# Antibody variants against a Pseudovibrio Hpt domain

The largely helical site on this Hpt domain-containing protein from Pseudovibrio posed a mixed chemical problem. It combined an acidic stretch, exposed hydrophobic side chains and a region rich in basic residues. An antibody Fv had to cover the nonpolar surface while compensating the charges it screened from water.

Target sequence: MVELHGNTRAICRDHFSSVTFDDPELQEEILELFNQQVEDFDSTLSDVVTSEVLRGVLHRFKGSARGVGAFALGDALEAGEAQAAVGAVPAMEPIRNQIGLVKLDLQQLKAASTFLAKIAPL

Starting Fv: VH: QVQLVQSGAEVKKPGASVKVSCKASGYRVRLNIINWVRQAPGQGLEWMGWILMYNGRTDYAQKVQGRVTMTADTSTSTAYMDLRSLRSDDTAVYYCARADYYISPRGLDVWGQGTTVTVSS VL: DIVMTQTPLSLSVTPGQPASISCKSSQSVEDEYGDDYLYWYLQKPGQPPQLLIYEASFRDSGVPDRFSGSGSGTDFTLKISRVEAEDVGIYYCMQALQTPYTFGQGTKVEIK

Folding the sequences together gives this model.
């Protein structure tokens, strides 16, 4: 029986390691790209004019979040997507809360990845 | 803006091999999965396989398993598809098409211009 | 292998009129999250395929809003609300839930 340690980290390390093959260079590149999406979220929303466009934006960000292992952010985005799909205004507070947690966790991951890349022998 | 540019047309005899190249331009090539899709004259589209540019992992359609090798050269951002033991029914236009698996997956969203391969005796 | 079946195989449309294309899969193309891995492509004469709709209902960037996708599981539809001359070509559905990825037979759309 596997006991799950209390996991307050926004990005699942096991998932991230798996999809990046534990390669520091790939990890750094993926983290940079995902961080850009995270930092740009409010700016991306400011250009949205329809619920259809909003649904698409939330859907794509959900896919990126789940792809890197940010599952709580992914769940918040799915709820927002469902609201946009019926023309409702999504509750943004859960999404922004998870974005904040993801931003902090991304800084931790980037620091660790950079350190390993500089000192790891080939 | 990702672009895929393929090598030129090939004419081959049965039993020969052909190697088609697909050069990606863009700064995220390592995150791409390059798919190969062919289209025989007057026919539909047939998926042949894919290659992950980062590590060269592949998955081939069973119909071409054993005759195809897909490779990648990350230093030149180029994928290759090598099809061996050519038959006349391999005559087709061969497309490469990319998927961005990790960060915004939208299926095969960018396609090369196609490479015509003609196999005739 | 998941078989994709399109109907009709050919469609002749008066300009400005709607068109509808059906795509049916031999088994569900829905993943564990309920997302349908169903894609629509247009191949204009002499060109490679171009993506129109991803994951059943999402338009790709730059695709006109007269194109819409709907359906789930095994039954999918592409609609063109008002067909224009530039919409001529062959339309394909594709599943990408599992390899081998498979396409429908294609639907040729013409202006009459």
């Amino acid at each position: 029986m596997v006991e799950l340690h209390g996991n307050t980290r926004a990005i699942c390390r096991d998932h991230f390691s798996s999809v990046t093959f534990d390669d520091p260079e790939l990890q750094e590149e993926i983290l940079e790209l995902f961080n850009q999406q995270v930092e740009d979220f409010d700016s991306t929303l400011s250009d949205v004019v329809t619920s259809e466009v909003l649904r698409g934006v939330l859907h794509r960000f959900k896919g990126s979040a789940r792809g890197v292992g940010a599952f709580a952010l992914g769940d918040a985005l799915e709820a927002g997507e469902a609201q946009a799909a019926v023309g409702a205004v999504p509750a943004m507070e859960p999404i922004r809360n998870q974005i904040g947690l993801v931003k902090l966790d991304l800084q931790q991951l980037k620091a660790a990845s950079t350190f390993l890349a500089k000192i790891a022998p080939l | 803006q990702v672009q895929l540019v393929q090598s030129g047309a090939e004419v081959k005899k049965p039993g020969a091999s052909v190697k088609v190249s697909c050069k990606a331009s863009g700064y995220r090539v390592r995150l791409n999965i390059i798919n190969w899709v062919r289209q025989a004259p007057g026919q539909g589209l047939e998926w042949m396989g894919w290659i992950l540019m980062y590590n060269g992992r592949t998955d081939y359609a069973q119909k071409v398993q054993g005759r195809v090798t897909m490779t990648a050269d990350t230093s030149t951002s180029t994928a290759y598809m090598d099809l061996r033991s050519l038959r006349s029914d391999d005559t087709a236009v061969y497309y490469c098409a990319r998927a961005d698996y990790y960060i915004s997956p939208r299926g095969l969203d960018v396609w090369g211009q196609g490479t015509t391969v003609t196999v005739s005796s | 292998d998941i078989v994709m079946t399109q109907t009709p195989l050919s469609l002749s449309v008066t300009p400005g009129q709607p068109a509808s294309i059906s795509c049916k899969s031999s088994q569900s193309v829905e993943d564990e999250y309920g997302d349908d891995y169903l894609y629509w492509y247009l191949q204009k004469p002499g060109q490679p395929p171009q993506l129109l709709i991803y994951e059943a209902s999402f338009r790709d960037s730059g695709v006109p809003d007269r194109f819409s996708g709907s359906g789930s599981g095994t039954d999918f539809t592409l609609k063109i609300s008002r067909v224009e001359a530039e919409d001529v070509g062959i339309y394909y559905c594709m599943q990408a839930l599992q390899t081998p990825y498979t396409f429908g037979q294609g639907t040729k759309v013409e202006i009459k």

All structures and binding outcomes here came from computation, and none was measured. Binder residues carry the prefix VH or VL, and numbering runs sequentially along each chain instead of following an antibody scheme.

1. VH R28Y with VL F58E gave a large regression in predicted binding from the starting design. VH R28, in CDR-H1, had rested on target L33, while VL F58, in CDR-L2, had covered target R55, G56 and H59. The variant could not be placed reliably on the target, so its contacts were unknown. Trading an aromatic face for a carboxylate may have cost useful packing, but either edit could have been responsible. Neither was kept.

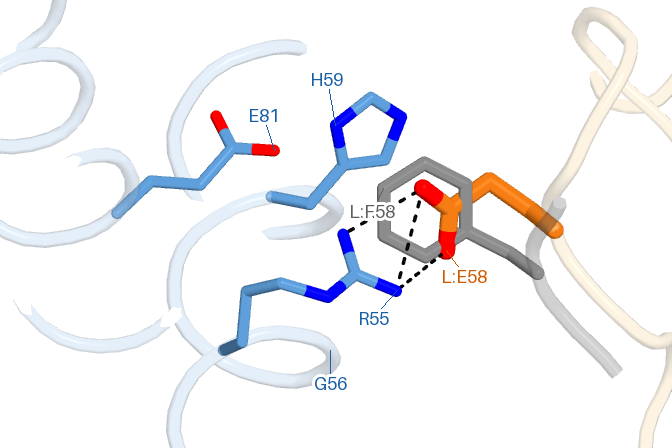
VL F58E is shown near target R55, G56 and H59, with the old side chain gray, the new one orange and target residues blue. The close-ups each come from a single predicted structure, whose polar contacts are dashed; the text counts only contacts that most of the models share.

2. VL Y33F and VL D35E, placed in CDR-L1 of the starting design, shifted predicted binding strongly for the better. Without its hydroxyl, the VL 33 ring still lay against target R66 and also reached target F71. The longer acid at VL 35 preserved the salt bridge to target K62. The added nonpolar contact plausibly helped, although this pair alone could not apportion credit. Both edits were carried forward.

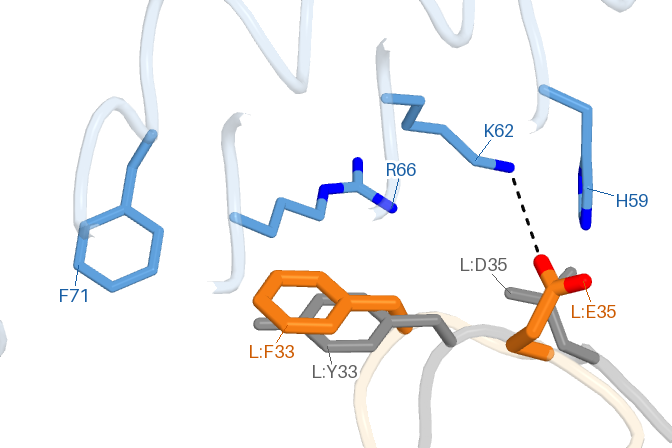
VL Y33F and VL D35E are shown with target K62, R66 and F71.

3. With VH R28W and VL E35H, predicted affinity fell far below that of the best design so far. VH W28 still touched target L33 but lacked the salt bridge that arginine had made to target E32. VL H35 met target K62 through a hydrogen bond and packing in place of a salt bridge. Elsewhere, VH R30 gained a salt bridge to target E25, while VH L31 lost target E29 and VL F33 lost target F71. The charge pairs given up at the edited positions may have mattered, and both edits were dropped.

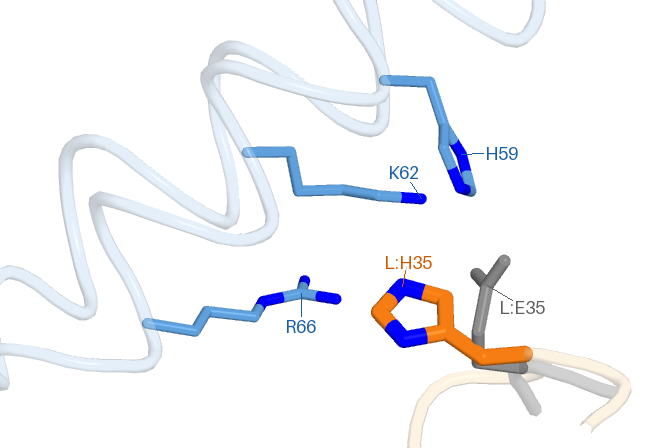
VL E35H is shown with target H59, K62 and R66.

4. The binder with VL Y54Q was expected to bind more tightly than the best design so far. This framework tyrosine had leaned on target R60 and hydrogen-bonded to it, whereas glutamine found no lasting partner. VH L31 also lost its contact with target I30. These losses did not explain the gain. The edit was carried forward.

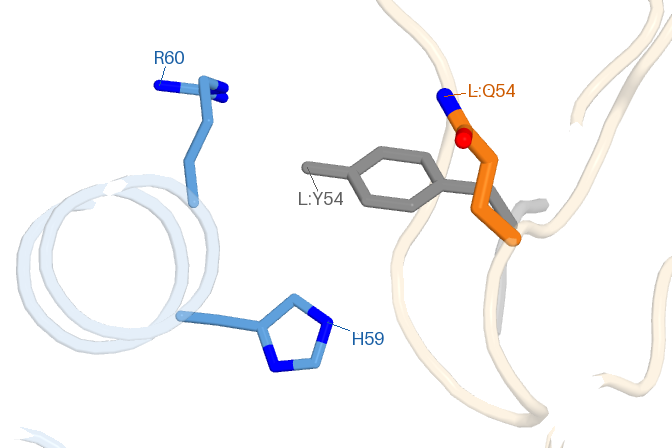
VL Y54Q is shown beside target H59 and R60.

5. For VH Y54R, computed affinity showed no real departure from the best design so far. The CDR-H2 tyrosine had lain against target E25 and L26, with a hydrogen bond to the latter's backbone. Arginine stayed against target L26 and formed salt bridges to target D23 and E25. Exposed salt bridges often barely repay the cost of shedding water, which may have made this an even trade. The tyrosine was retained.

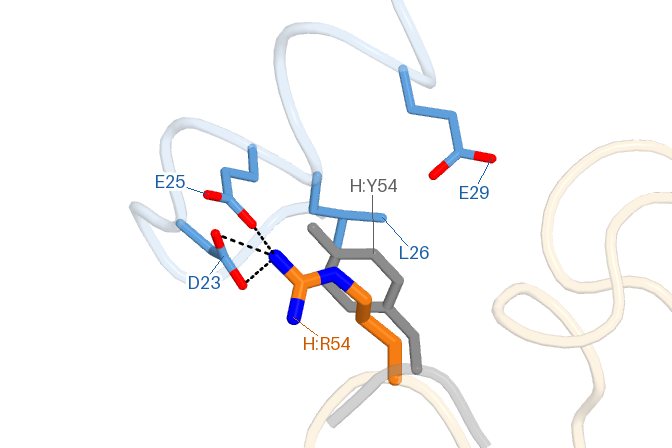
VH Y54R is shown with target D23, E25 and L26.

6. VL F33L with VL S57E was a predicted step back from the best design so far. VL L33 touched target R66 but no longer reached target F71. In CDR-L2, VL E57 turned a hydrogen bond with target R55 into a salt bridge. Any benefit from that bridge may have been outweighed by the missing ring, though the edits were not tested apart. Both were discarded.

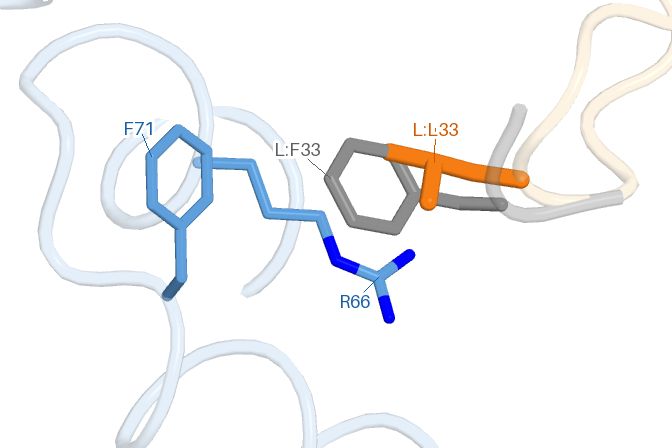
VL F33L is shown with target R66 and F71.

7. VL E35D and VL F58H, introduced into the best design so far, shifted modelled binding unfavorably. The shorter acid kept its salt bridges to target K62 and R66, and remained near target E78 but no longer near E81. VL H58 kept packing with target R55 and H59 and added hydrogen bonds to target H59 and E81, but lost target G56. Poorer coverage by histidine or the shorter reach of aspartate could have been the cause. Neither edit was kept.

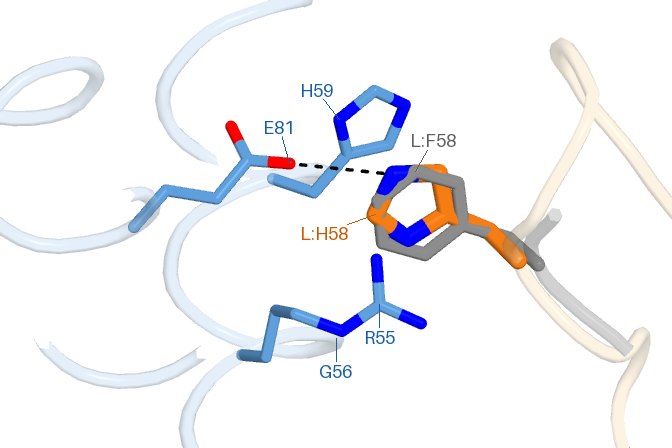
VL F58H is shown with target R55, G56, H59 and E81.

8. With VL F33Y, predicted affinity decreased relative to the best design so far. The restored tyrosine touched target R66 but not F71, and VL E35 lost its salt bridge to target R66. This single edit isolated the predicted preference for phenylalanine, which stayed. Since both tyrosine and leucine missed target F71, this spot seemed to suit a full aromatic ring without a polar tip.

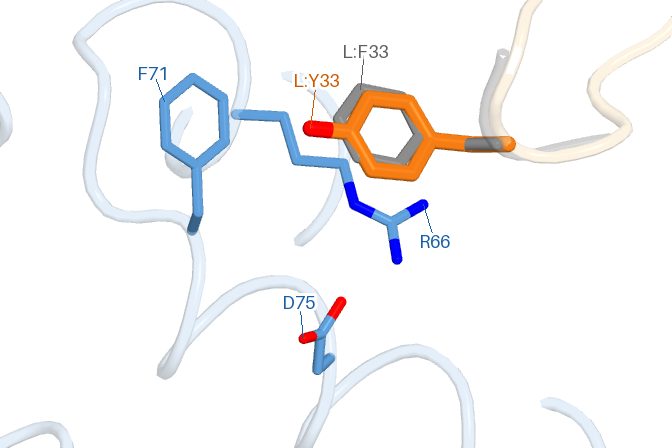
VL F33Y is shown with target R66, F71 and D75.

9. The binder with VH R28E and VH Y102M was expected to bind less tightly than the best design so far. VH E28 still touched target L33 but brought negative charge close to target E29. In CDR-H3, VH Y102 had nestled among target I30, L33, F34 and S64 and hydrogen-bonded to target Q37. Methionine reached only target I30 and V68. Repulsion and reduced packing were both plausible costs, and the pair was dropped.

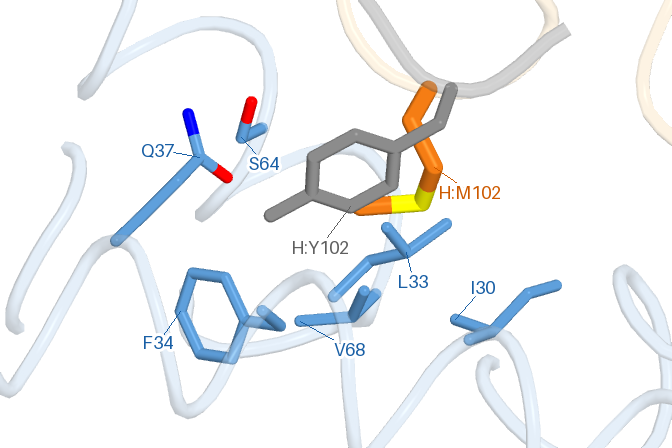
VH Y102M is shown with target I30, L33, F34, Q37, S64 and V68.

10. For VH Y54R with VH Y102R, computed affinity declined from the best design so far. VH R54 lay against target E25 and paired with its charge but lost target L26. VH R102 gave up the tyrosine's contacts, making only a backbone hydrogen bond to target S64. VH I103 picked up target I30, G67 and V68, while VH R28 left target L33 and VL E35 lost its bridge to target R66. Because VH Y54R alone had been neutral, the likelier cause was the charge introduced at VH 102, beside hydrophobic surface. Neither edit was kept.

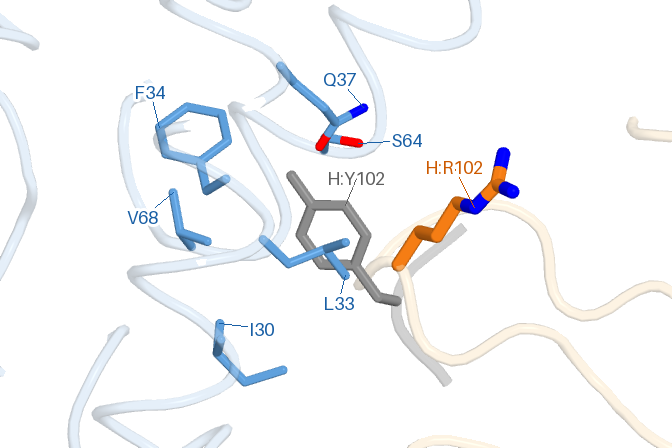
VH Y102R is shown with target I30, L33, F34, Q37, S64 and V68.

11. VH R57Y brought essentially no predicted change from the best design so far. Both arginine and tyrosine at this CDR-H2 position rested against target F21, in a loop. Each has a flat group that can lie on a ring, so the contact probably did not depend on charge. Arginine was retained.

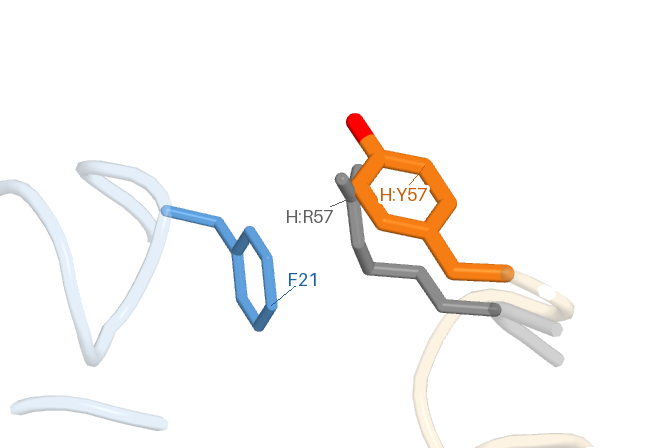
VH R57Y is shown beside target F21.

12. VH L52F and VH G107E, added to the best design so far, shifted predicted binding favorably. In CDR-H2, leucine had only grazed target F21, whereas phenylalanine settled against it. In CDR-H3, glycine had lacked a stable partner, whereas glutamate formed a salt bridge to target R60, which VH I103 now also touched. Both edits looked chemically complementary, but their contributions could not be separated. Both were carried forward.

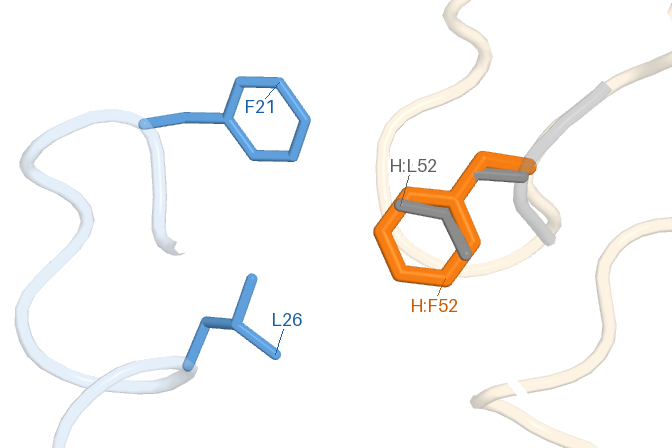
VH L52F is shown with target F21 and L26.

13. With VH R57Y, now in the presence of VH F52, predicted affinity roughly matched the best design so far. Tyrosine again took over arginine's contact with target F21, while VH Y101 lost its packing with target I30. The position appeared to tolerate either residue in both backgrounds, and arginine stayed.

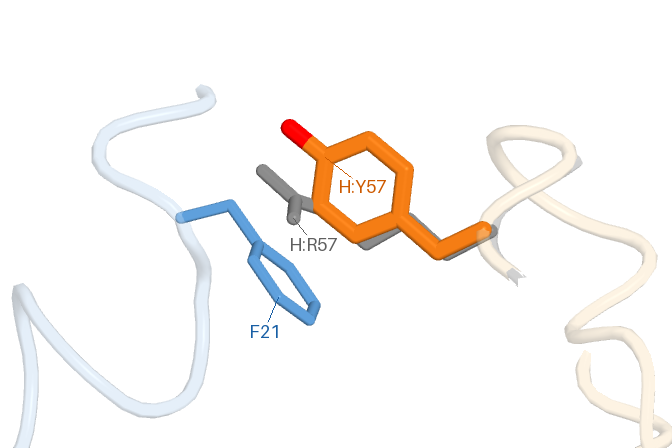
VH R57Y is shown with target F21.

14. The binder with VH R28G and VL Q54Y was expected to bind about as tightly as the best design so far. Glycine gave up the contact with target L33. VL Q54 had only brushed target H59 and R60, while tyrosine regained its packing and hydrogen bond with target R60, and VH I103 lost that same residue. The effects may have cancelled, or both may have been small in this background. Neither edit was kept.

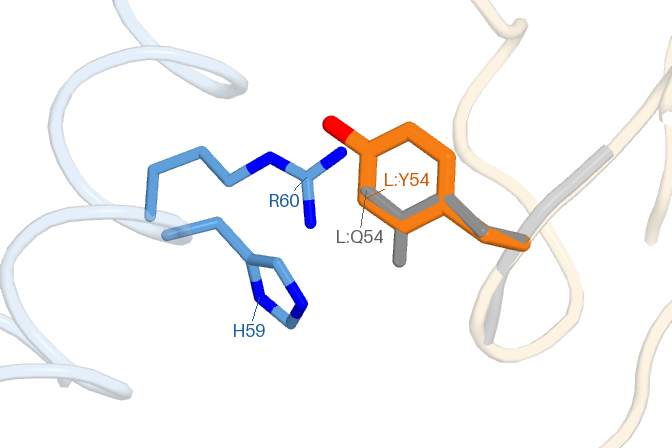
VL Q54Y is shown beside target H59 and R60.

The best design overall was variant 12, which carried VL Y33F, VL D35E, VL Y54Q, VH L52F and VH G107E. It was predicted to bind far better than the start, with a confidently modelled interface.

Final Fv: VH: QVQLVQSGAEVKKPGASVKVSCKASGYRVRLNIINWVRQAPGQGLEWMGWIFMYNGRTDYAQKVQGRVTMTADTSTSTAYMDLRSLRSDDTAVYYCARADYYISPRELDVWGQGTTVTVSS VL: DIVMTQTPLSLSVTPGQPASISCKSSQSVEDEFGEDYLYWYLQKPGQPPQLLIQEASFRDSGVPDRFSGSGSGTDFTLKISRVEAEDVGIYYCMQALQTPYTFGQGTKVEIK

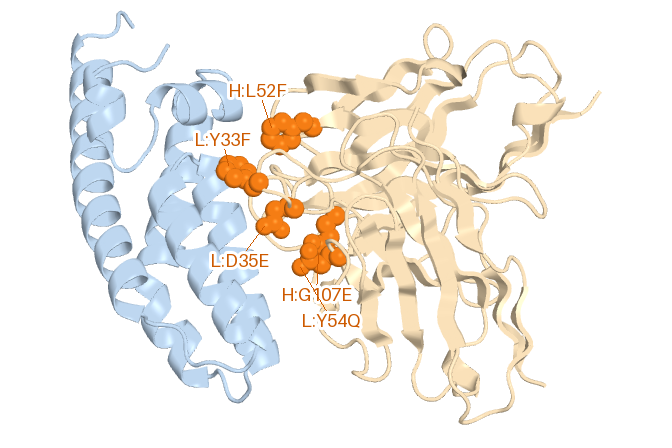
The final complex is shown with the target pale blue, the binder pale orange and side chains that differ from the start as orange spheres.

Taken together, the predictions favored aromatic packing flanked by complementary charges. The clearest preference was phenylalanine at VL 33, against target R66 and F71. Paired edits also supported tyrosine at VH 102 among target I30, L33 and F34, phenylalanine at VL 58 across target R55, G56 and H59, and phenylalanine at VH 52 on target F21. Around these rings, the favored design set VL E35 against target K62 and R66, VH E107 against target R60, VH R30 against target E25 and E29, and VL R59 against target E52, though the last two were never varied. Glutamine was favored at VL 54 when tested alone, and VH 54 and VH 57 each accepted arginine or tyrosine. The predictions argued against a hydroxyl at VL 33 and, less directly, against replacing the main rings with charged or smaller side chains, removing the acid at VL 35, or putting an acid at VH 28 near target E29. An extra salt bridge alone did not ensure better predicted binding.